The target is a topoisomerase C-terminal repeat-containing protein from Bacilli.

Target sequence: MGSCPLCGQAVVDRKKFYGCQGYQTGCKFTLPKTLLGKKLSSAVVKKLLSGKESGLLKGFVSKKGKRFDARLRLENGSIAFTFPEGAAKREKT

Starting antibody Fv, with heavy (HC) and light (LC) chains each numbered sequentially: VH: QVQLVQSGAEVQKPGASVKVSCKASGYTFTDYAINWVRQATGQGLEWMGWMNPKLGTTGYAQKFQGRVTLTRNTSISTAYMELTSLRSEDTAVYYCATAILDEDEPKRGFQYWGQGTLVTVSS VL: DIQLTQSPSSLSASVGDSVTITCRASQGIYNGLAWYQQRPGKVPEVLIYAASNLASGVPSRFSGSGSGTDFTLTISSLQPEDVATYYCQKDYGTTTTFGQGTRLEIK

All structures and binding effects described here are inferred by computation, and none has been measured.

## Mutant 1: HC 103, 104 and 105

HC Glu103Phe/Asp104Tyr/Glu105Gly is less likely to bind than the starting sequence, by the model. The original acidic residues in CDR-H3 form salt bridges with target Arg14, Lys15 and Lys16, respectively, and none of the replacements carries a charge. Lost attraction to this basic patch is a plausible cause, but the mutant cannot be placed reliably on the target. The starting design remains the parent sequence.

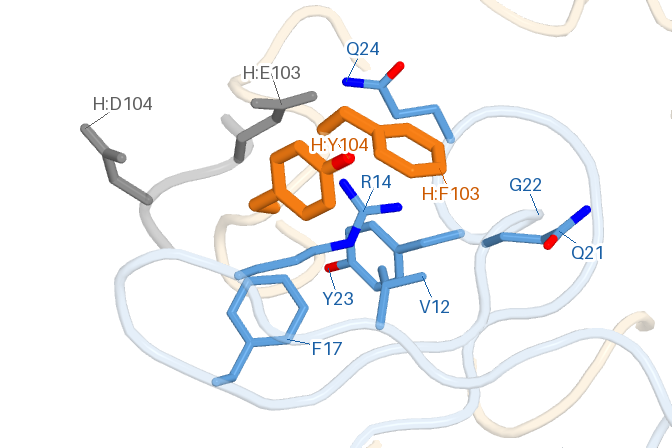
HC Glu103Phe/Asp104Tyr is laid onto the parent's pose near target Arg14, Tyr23 and Gln24, with old side chains gray, new ones orange and target residues blue. These views use one predicted model apiece and draw its polar contacts as dashes; a bond that most other predictions lack is treated as absent in the text.

## Mutant 2: HC 105

On its own, HC Glu105Gln lowers the predicted likelihood of binding. The glutamate lies against target Lys16 and pairs with its charge, whereas glutamine has a similar shape but is neutral. That suggests the charge matters here, although the mutant's pose is too uncertain to confirm it.

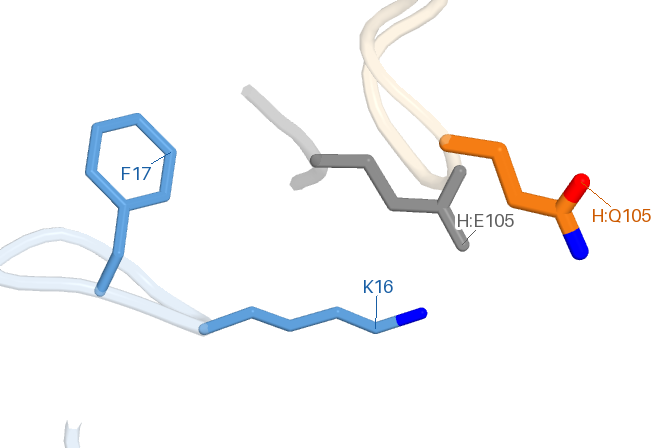
HC Glu105Gln is overlaid on the parent's pose beside target Lys16 and Phe17.

## Mutant 3: HC 32

HC Tyr32Val is about as likely to bind as the parent sequence, according to the model. This CDR-H1 tyrosine only grazes target Gln24 and Thr25, so there may be little to lose by removing its ring. No dependable pose emerges for the mutant, and tyrosine stays.

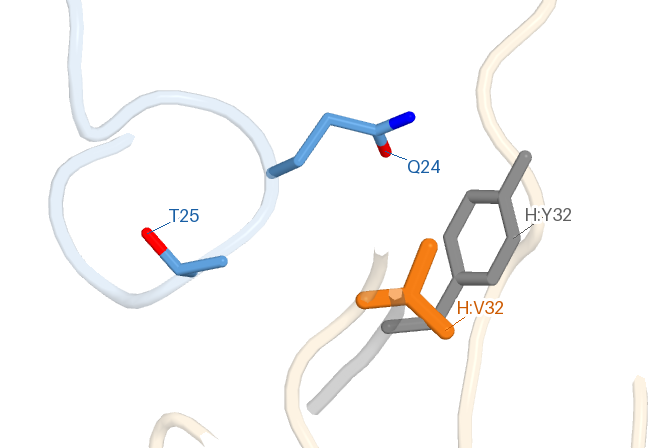
HC Tyr32Val is shown with target Gln24 and Thr25.

## Mutant 4: HC 99 and 107

With HC Ala99Asp/Lys107Phe, the model finds the antibody far more likely to bind. HC Ala99 has no consistent contact with the target, but aspartate forms a salt bridge to target Lys28, which LC Asp91 already engages. HC Lys107 makes a backbone hydrogen bond to target Tyr23, while phenylalanine instead rests against target Lys28 and Thr30.

A lysine offers both a charged tip and a hydrocarbon stem, so an acid and an aromatic ring may be complementary partners for it. Elsewhere, HC Asn52 gains hydrogen bonds to target Gln24, and HC Trp50 takes over packing against target Thr25 from HC Ala33 and HC Asn52. Neither swap can take sole credit, and both enter the parent sequence.

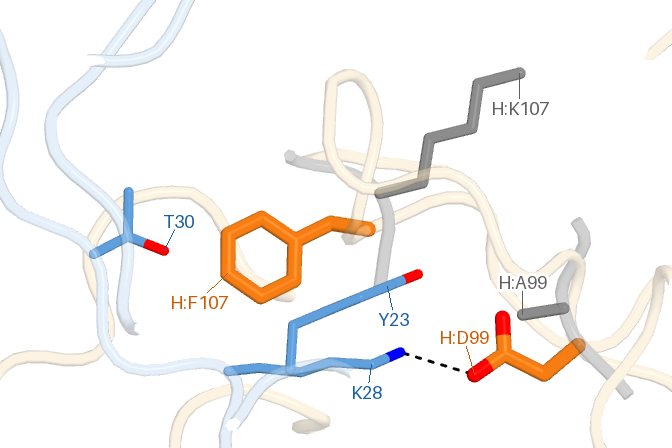
HC Ala99Asp/Lys107Phe appears with target Tyr23, Lys28 and Thr30.

## Mutant 5: HC 103

HC Glu103Asp makes binding much less likely in the model. Aspartate preserves the salt bridge to target Arg14 and the hydrogen bond to target Gln24, but it is a methylene shorter and no longer packs against target Tyr23. Nonpolar contact with that ring may therefore matter, although so modest a change does not fully explain the size of the drop.

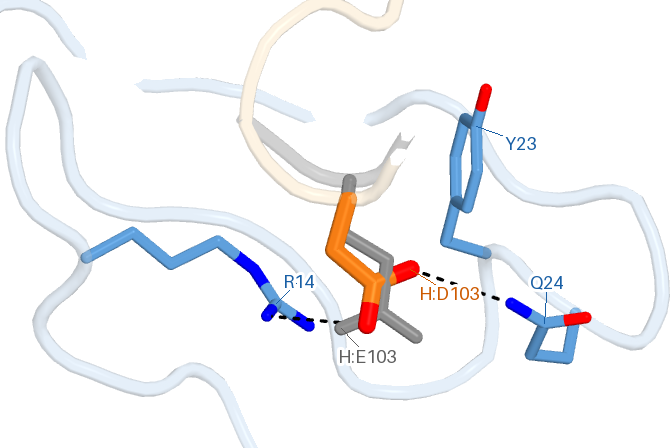
HC Glu103Asp is drawn among target Arg14, Tyr23 and Gln24.

## Mutant 6: HC 52 and 102

The model rates HC Asn52Gln/Asp102Ile far less likely to bind. HC Asn52, in CDR-H2, hydrogen-bonds to the backbone and side chain of target Gln24, while the longer glutamine merely leans on that residue. At HC 102, the backbone hydrogen bond to target Tyr23 disappears, as does the one from HC Ile100. New contacts to that tyrosine from HC Asp99 and HC Phe107 apparently do not compensate. Either swap could be responsible.

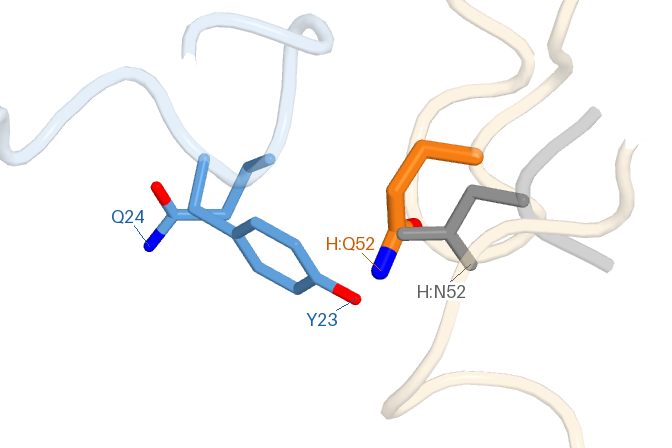
HC Asn52Gln is shown beside target Tyr23 and Gln24.

## Mutant 7: HC 52 and 101, LC 28

Combining HC Asn52Gln/Leu101Thr with LC Gly28Ile sharply reduces the predicted chance of binding. HC Gln52 again lacks the hydrogen bonds to target Gln24, this time settling against target Thr25. HC 101 makes only glancing contact before and after. In CDR-L1, isoleucine loses the glycine's backbone hydrogen bond to target Ser78 and just brushes target Ser78 and Ile79. Giving up hydrogen bonds for little packing probably hurts, though the swaps cannot be separated.

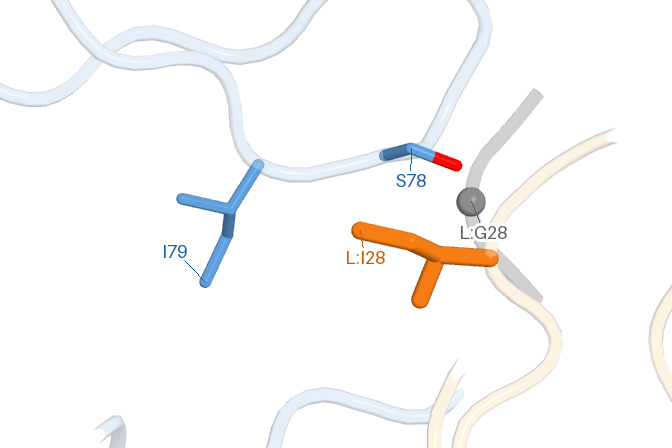
LC Gly28Ile appears next to target Ser78 and Ile79.

## Mutant 8: LC 94

LC Thr94Pro is far less likely to bind, by the model. The CDR-L3 threonine sits against target Cys27, and its neighbor LC Gly93 pairs backbone to backbone with target Lys28. Proline restricts the main chain and removes an amide hydrogen, so it could distort this stretch. Without a trustworthy pose, that remains conjecture.

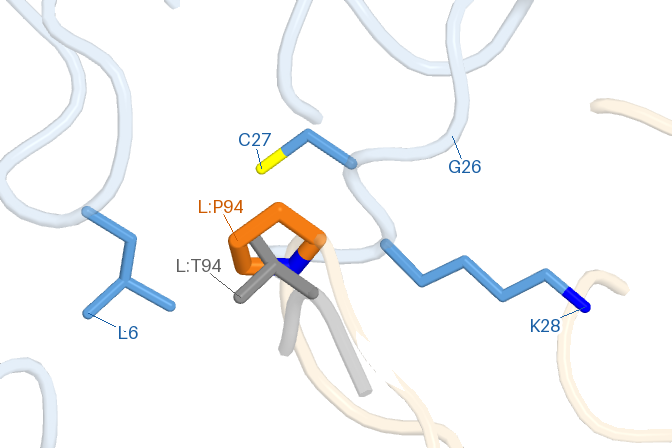
LC Thr94Pro is drawn with target Leu6, Cys27 and Lys28.

## Mutant 9: HC 52 and 102

For HC Asn52Leu/Asp102Ser, the computed likelihood of binding falls steeply. Leucine is close to asparagine in size, but its side chain cannot hydrogen-bond to target Gln24. Serine could in principle keep the backbone bond from HC 102 to target Tyr23, but the complex is too uncertain to tell. The result fits a preference for asparagine at HC 52 without isolating it.

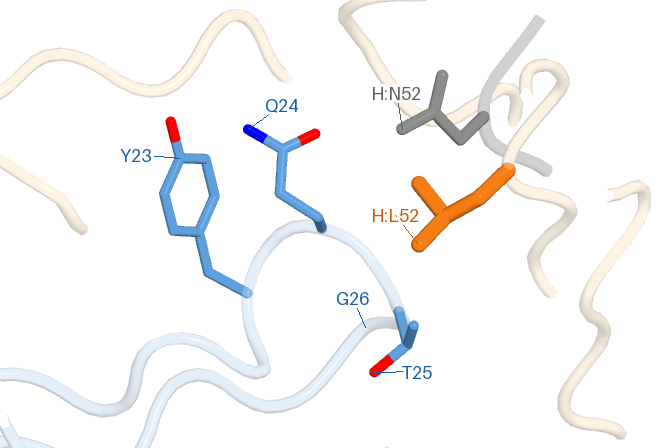
HC Asn52Leu is shown along target Tyr23 to Gly26.

## Mutant 10: LC 94

LC Thr94Leu comes out of the model more likely to bind. Leucine keeps the contact with target Cys27 and extends to target Leu6, a nonpolar surface that plausibly suits it better than the shorter, polar threonine. Unlike proline, it also leaves the backbone chemistry intact. Farther away, framework residue LC Thr69 picks up contact with target Lys92. The swap joins the parent sequence.

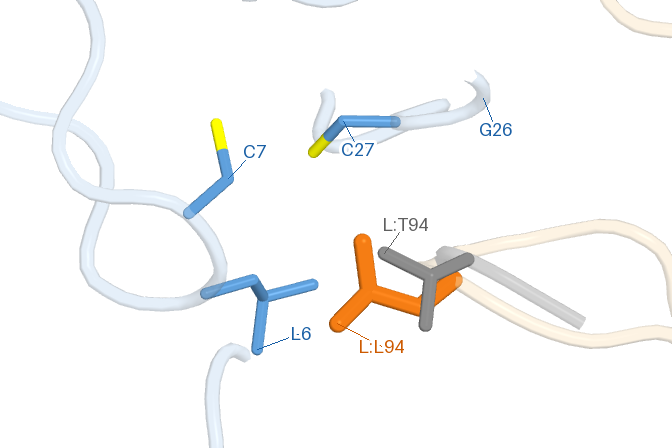
LC Thr94Leu appears with target Leu6, Cys7 and Cys27.

## Mutant 11: HC 105, LC 30

HC Glu105Leu together with LC Tyr30Val is predicted to be less likely to bind. Leucine gives up the salt bridge to target Lys16 and hardly reaches target Tyr23. LC Tyr30 covers target Thr30 and Pro32, whereas the short valine only skims target Thr30. Each swap removes an interaction, so both may contribute.

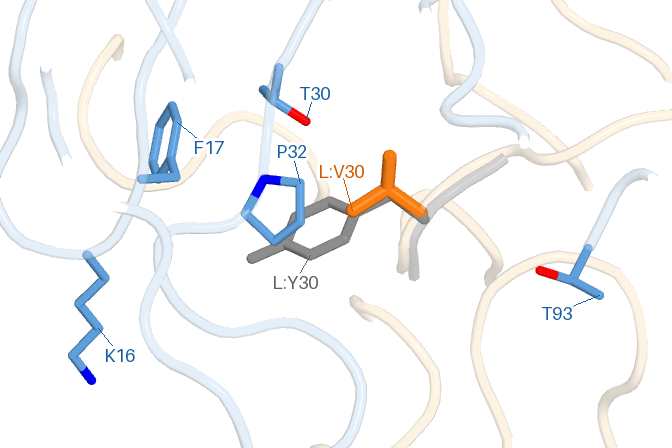
LC Tyr30Val is drawn near target Thr30 and Pro32.

## Mutant 12: HC 99

Binding becomes less likely with HC Asp99Glu, by the model. The salt bridge to target Lys28 survives, but HC Asn52 loses its hydrogen bonds to target Gln24 and HC Trp50 comes off target Thr25. HC Tyr32 and HC Ala33 engage that segment instead. The longer acid may keep its partner at the cost of shifting how the heavy chain sits.

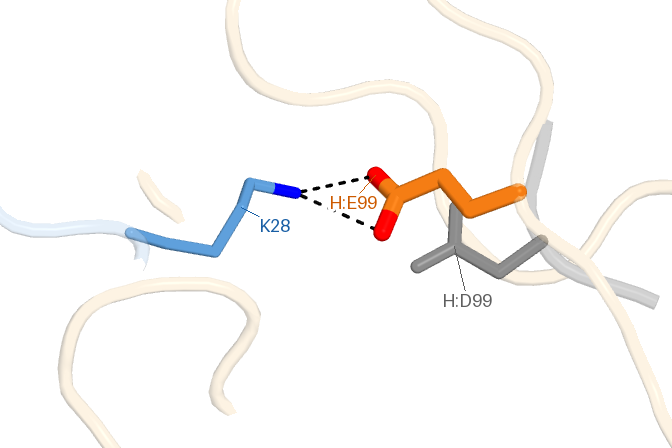
HC Asp99Glu is shown with target Lys28.

## Mutant 13: HC 55

HC Leu55Tyr leaves the antibody less likely to bind in the model. The CDR-H2 leucine packs against target Gln24, while tyrosine makes only faint contact despite its size. HC Asn52 also loses its hydrogen bond to that glutamine's side chain, suggesting that the rigid ring fits this spot less well.

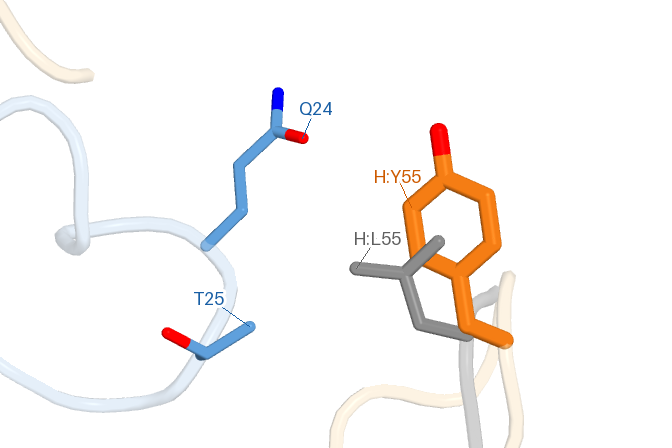
HC Leu55Tyr appears beside target Gln24 and Thr25.

## Mutant 14: HC 107

The model makes HC Phe107Pro much less likely to bind. Proline still touches target Lys28 but no longer reaches target Thr30. Neighboring HC Pro106 loses its packing against target Phe17 and Tyr23, and HC Asp102 loses its backbone bond to that tyrosine. The cost probably reflects both the missing aromatic ring and a reshaped CDR-H3.

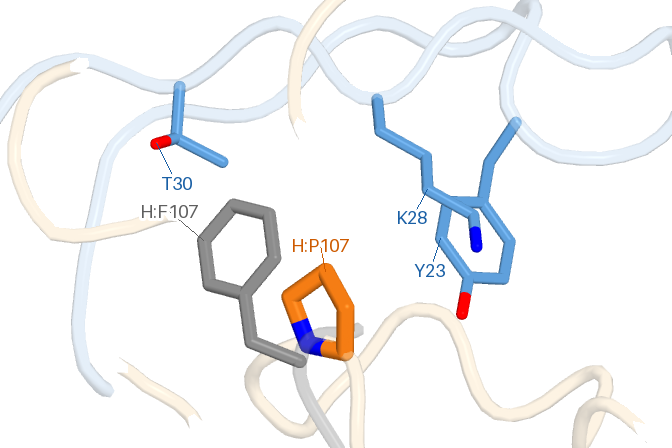
HC Phe107Pro is drawn with target Tyr23, Lys28 and Thr30.

## Mutant 15: HC 102, LC 28

Pairing HC Asp102Arg with LC Gly28Lys makes binding far less likely, as computed. The original residues make backbone hydrogen bonds to target Tyr23 and Ser78, respectively. Both are lost, with arginine scarcely meeting the tyrosine and lysine lying against target Thr93. Added positive charge may also be unwelcome on a surface rich in lysine, though neither swap is tested alone.

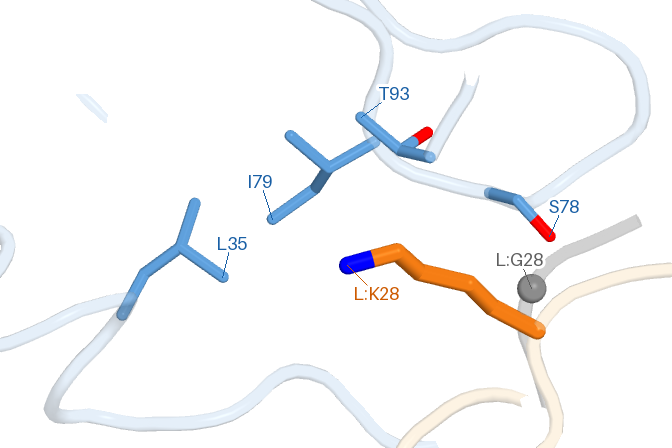
LC Gly28Lys is shown with target Ser78, Ile79 and Thr93.

## Mutant 16: HC 103, LC 28 and 30

HC Glu103Pro with LC Gly28Trp/Tyr30Leu is more likely to bind, by the model. Tryptophan keeps the backbone hydrogen bond to target Ser78, which isoleucine and lysine both lose, and spreads its ring over target Leu31, Pro32, Ser78 and Ile79. Leucine at LC 30 retains the packing against target Thr30 and Pro32 that valine largely misses.

HC Pro103 gives up the salt bridge to target Arg14 and the hydrogen bond to target Gln24. It still packs against target Arg14 and, unlike aspartate, target Tyr23. Hydrogen bonds from HC Asn52 to the target Gln24 side chain, and from HC Ile100 and HC Asp102 to target Tyr23, also go. The new packing plausibly outweighs these losses, but the gain belongs to the whole set, which is carried forward.

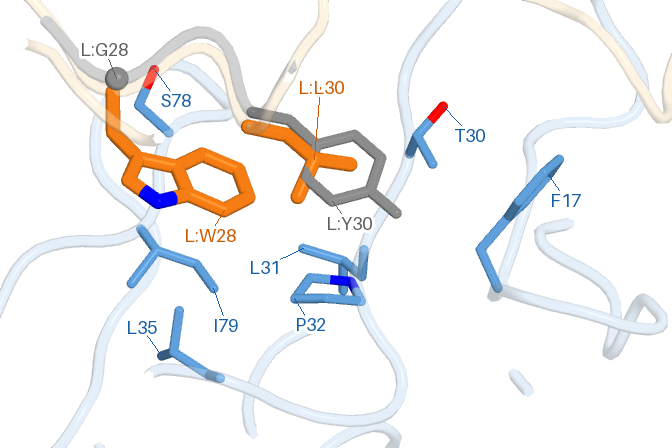
LC Gly28Trp/Tyr30Leu appears with target Thr30, Leu31, Pro32, Ser78 and Ile79.

## Mutant 17: LC 91 and 92

LC Asp91Trp/Tyr92Met has a much lower modelled chance of binding than the parent sequence. Tryptophan touches target Lys28 but cannot replace the salt bridge. LC Tyr92 packs against target Phe29 and Thr30 and hydrogen-bonds to the backbones of target Thr30 and Gly77, whereas methionine only contacts target Ser78. LC Trp28 also loses much of its packing, so the disruption appears to spread from CDR-L3 to CDR-L1.

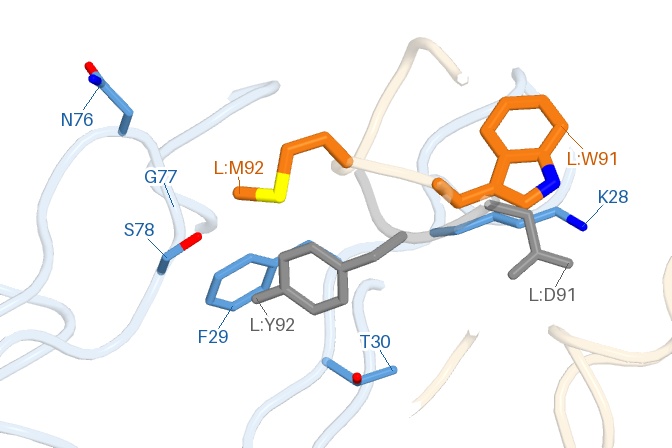
LC Asp91Trp/Tyr92Met is drawn with target Lys28, Phe29, Thr30, Gly77 and Ser78.

## What the predictions favor

The best design is mutant 16, which carries HC Ala99Asp/Glu103Pro/Lys107Phe and LC Gly28Trp/Tyr30Leu/Thr94Leu. The model places it confidently and rates it far more likely to bind than the start.

Final sequence: VH: QVQLVQSGAEVQKPGASVKVSCKASGYTFTDYAINWVRQATGQGLEWMGWMNPKLGTTGYAQKFQGRVTLTRNTSISTAYMELTSLRSEDTAVYYCATDILDPDEPFRGFQYWGQGTLVTVSS VL: DIQLTQSPSSLSASVGDSVTITCRASQWILNGLAWYQQRPGKVPEVLIYAASNLASGVPSRFSGSGSGTDFTLTISSLQPEDVATYYCQKDYGLTTTFGQGTRLEIK

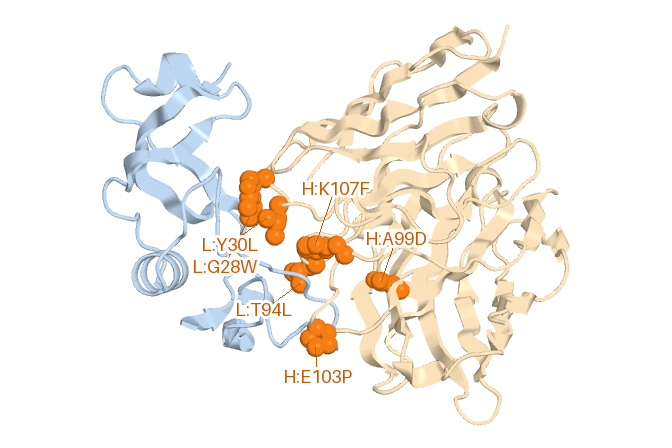
The final complex has the target in pale blue, the antibody in pale orange and the changed side chains as orange spheres.

The predictions favor an interface built around target Lys28, with short acids at HC 99 and LC 91, an aromatic ring at HC 107, and backbone hydrogen bonds from HC Pro106 and LC Gly93.

Around that center, they favor fitted nonpolar side chains: leucine at LC 94 for target Leu6 and Cys27, and tryptophan at LC 28 with leucine at LC 30 around target Pro32. LC Tyr92 supplies both packing and hydrogen bonds. HC Trp50, HC Asn52 and HC Leu55 hold target Gln24 to Gly26, while HC 103 seems to need contact with target Tyr23 more than a charge.

The model disfavors proline at LC 94 or HC 107, tyrosine at HC 55, and the basic pair at HC 102 and LC 28. Every mutant that removes HC Glu105 also fares worse, although its salt bridge is absent from the final interface. Even exchanges between aspartate and glutamate deserve caution, since they can preserve a salt bridge while disturbing the contacts around it.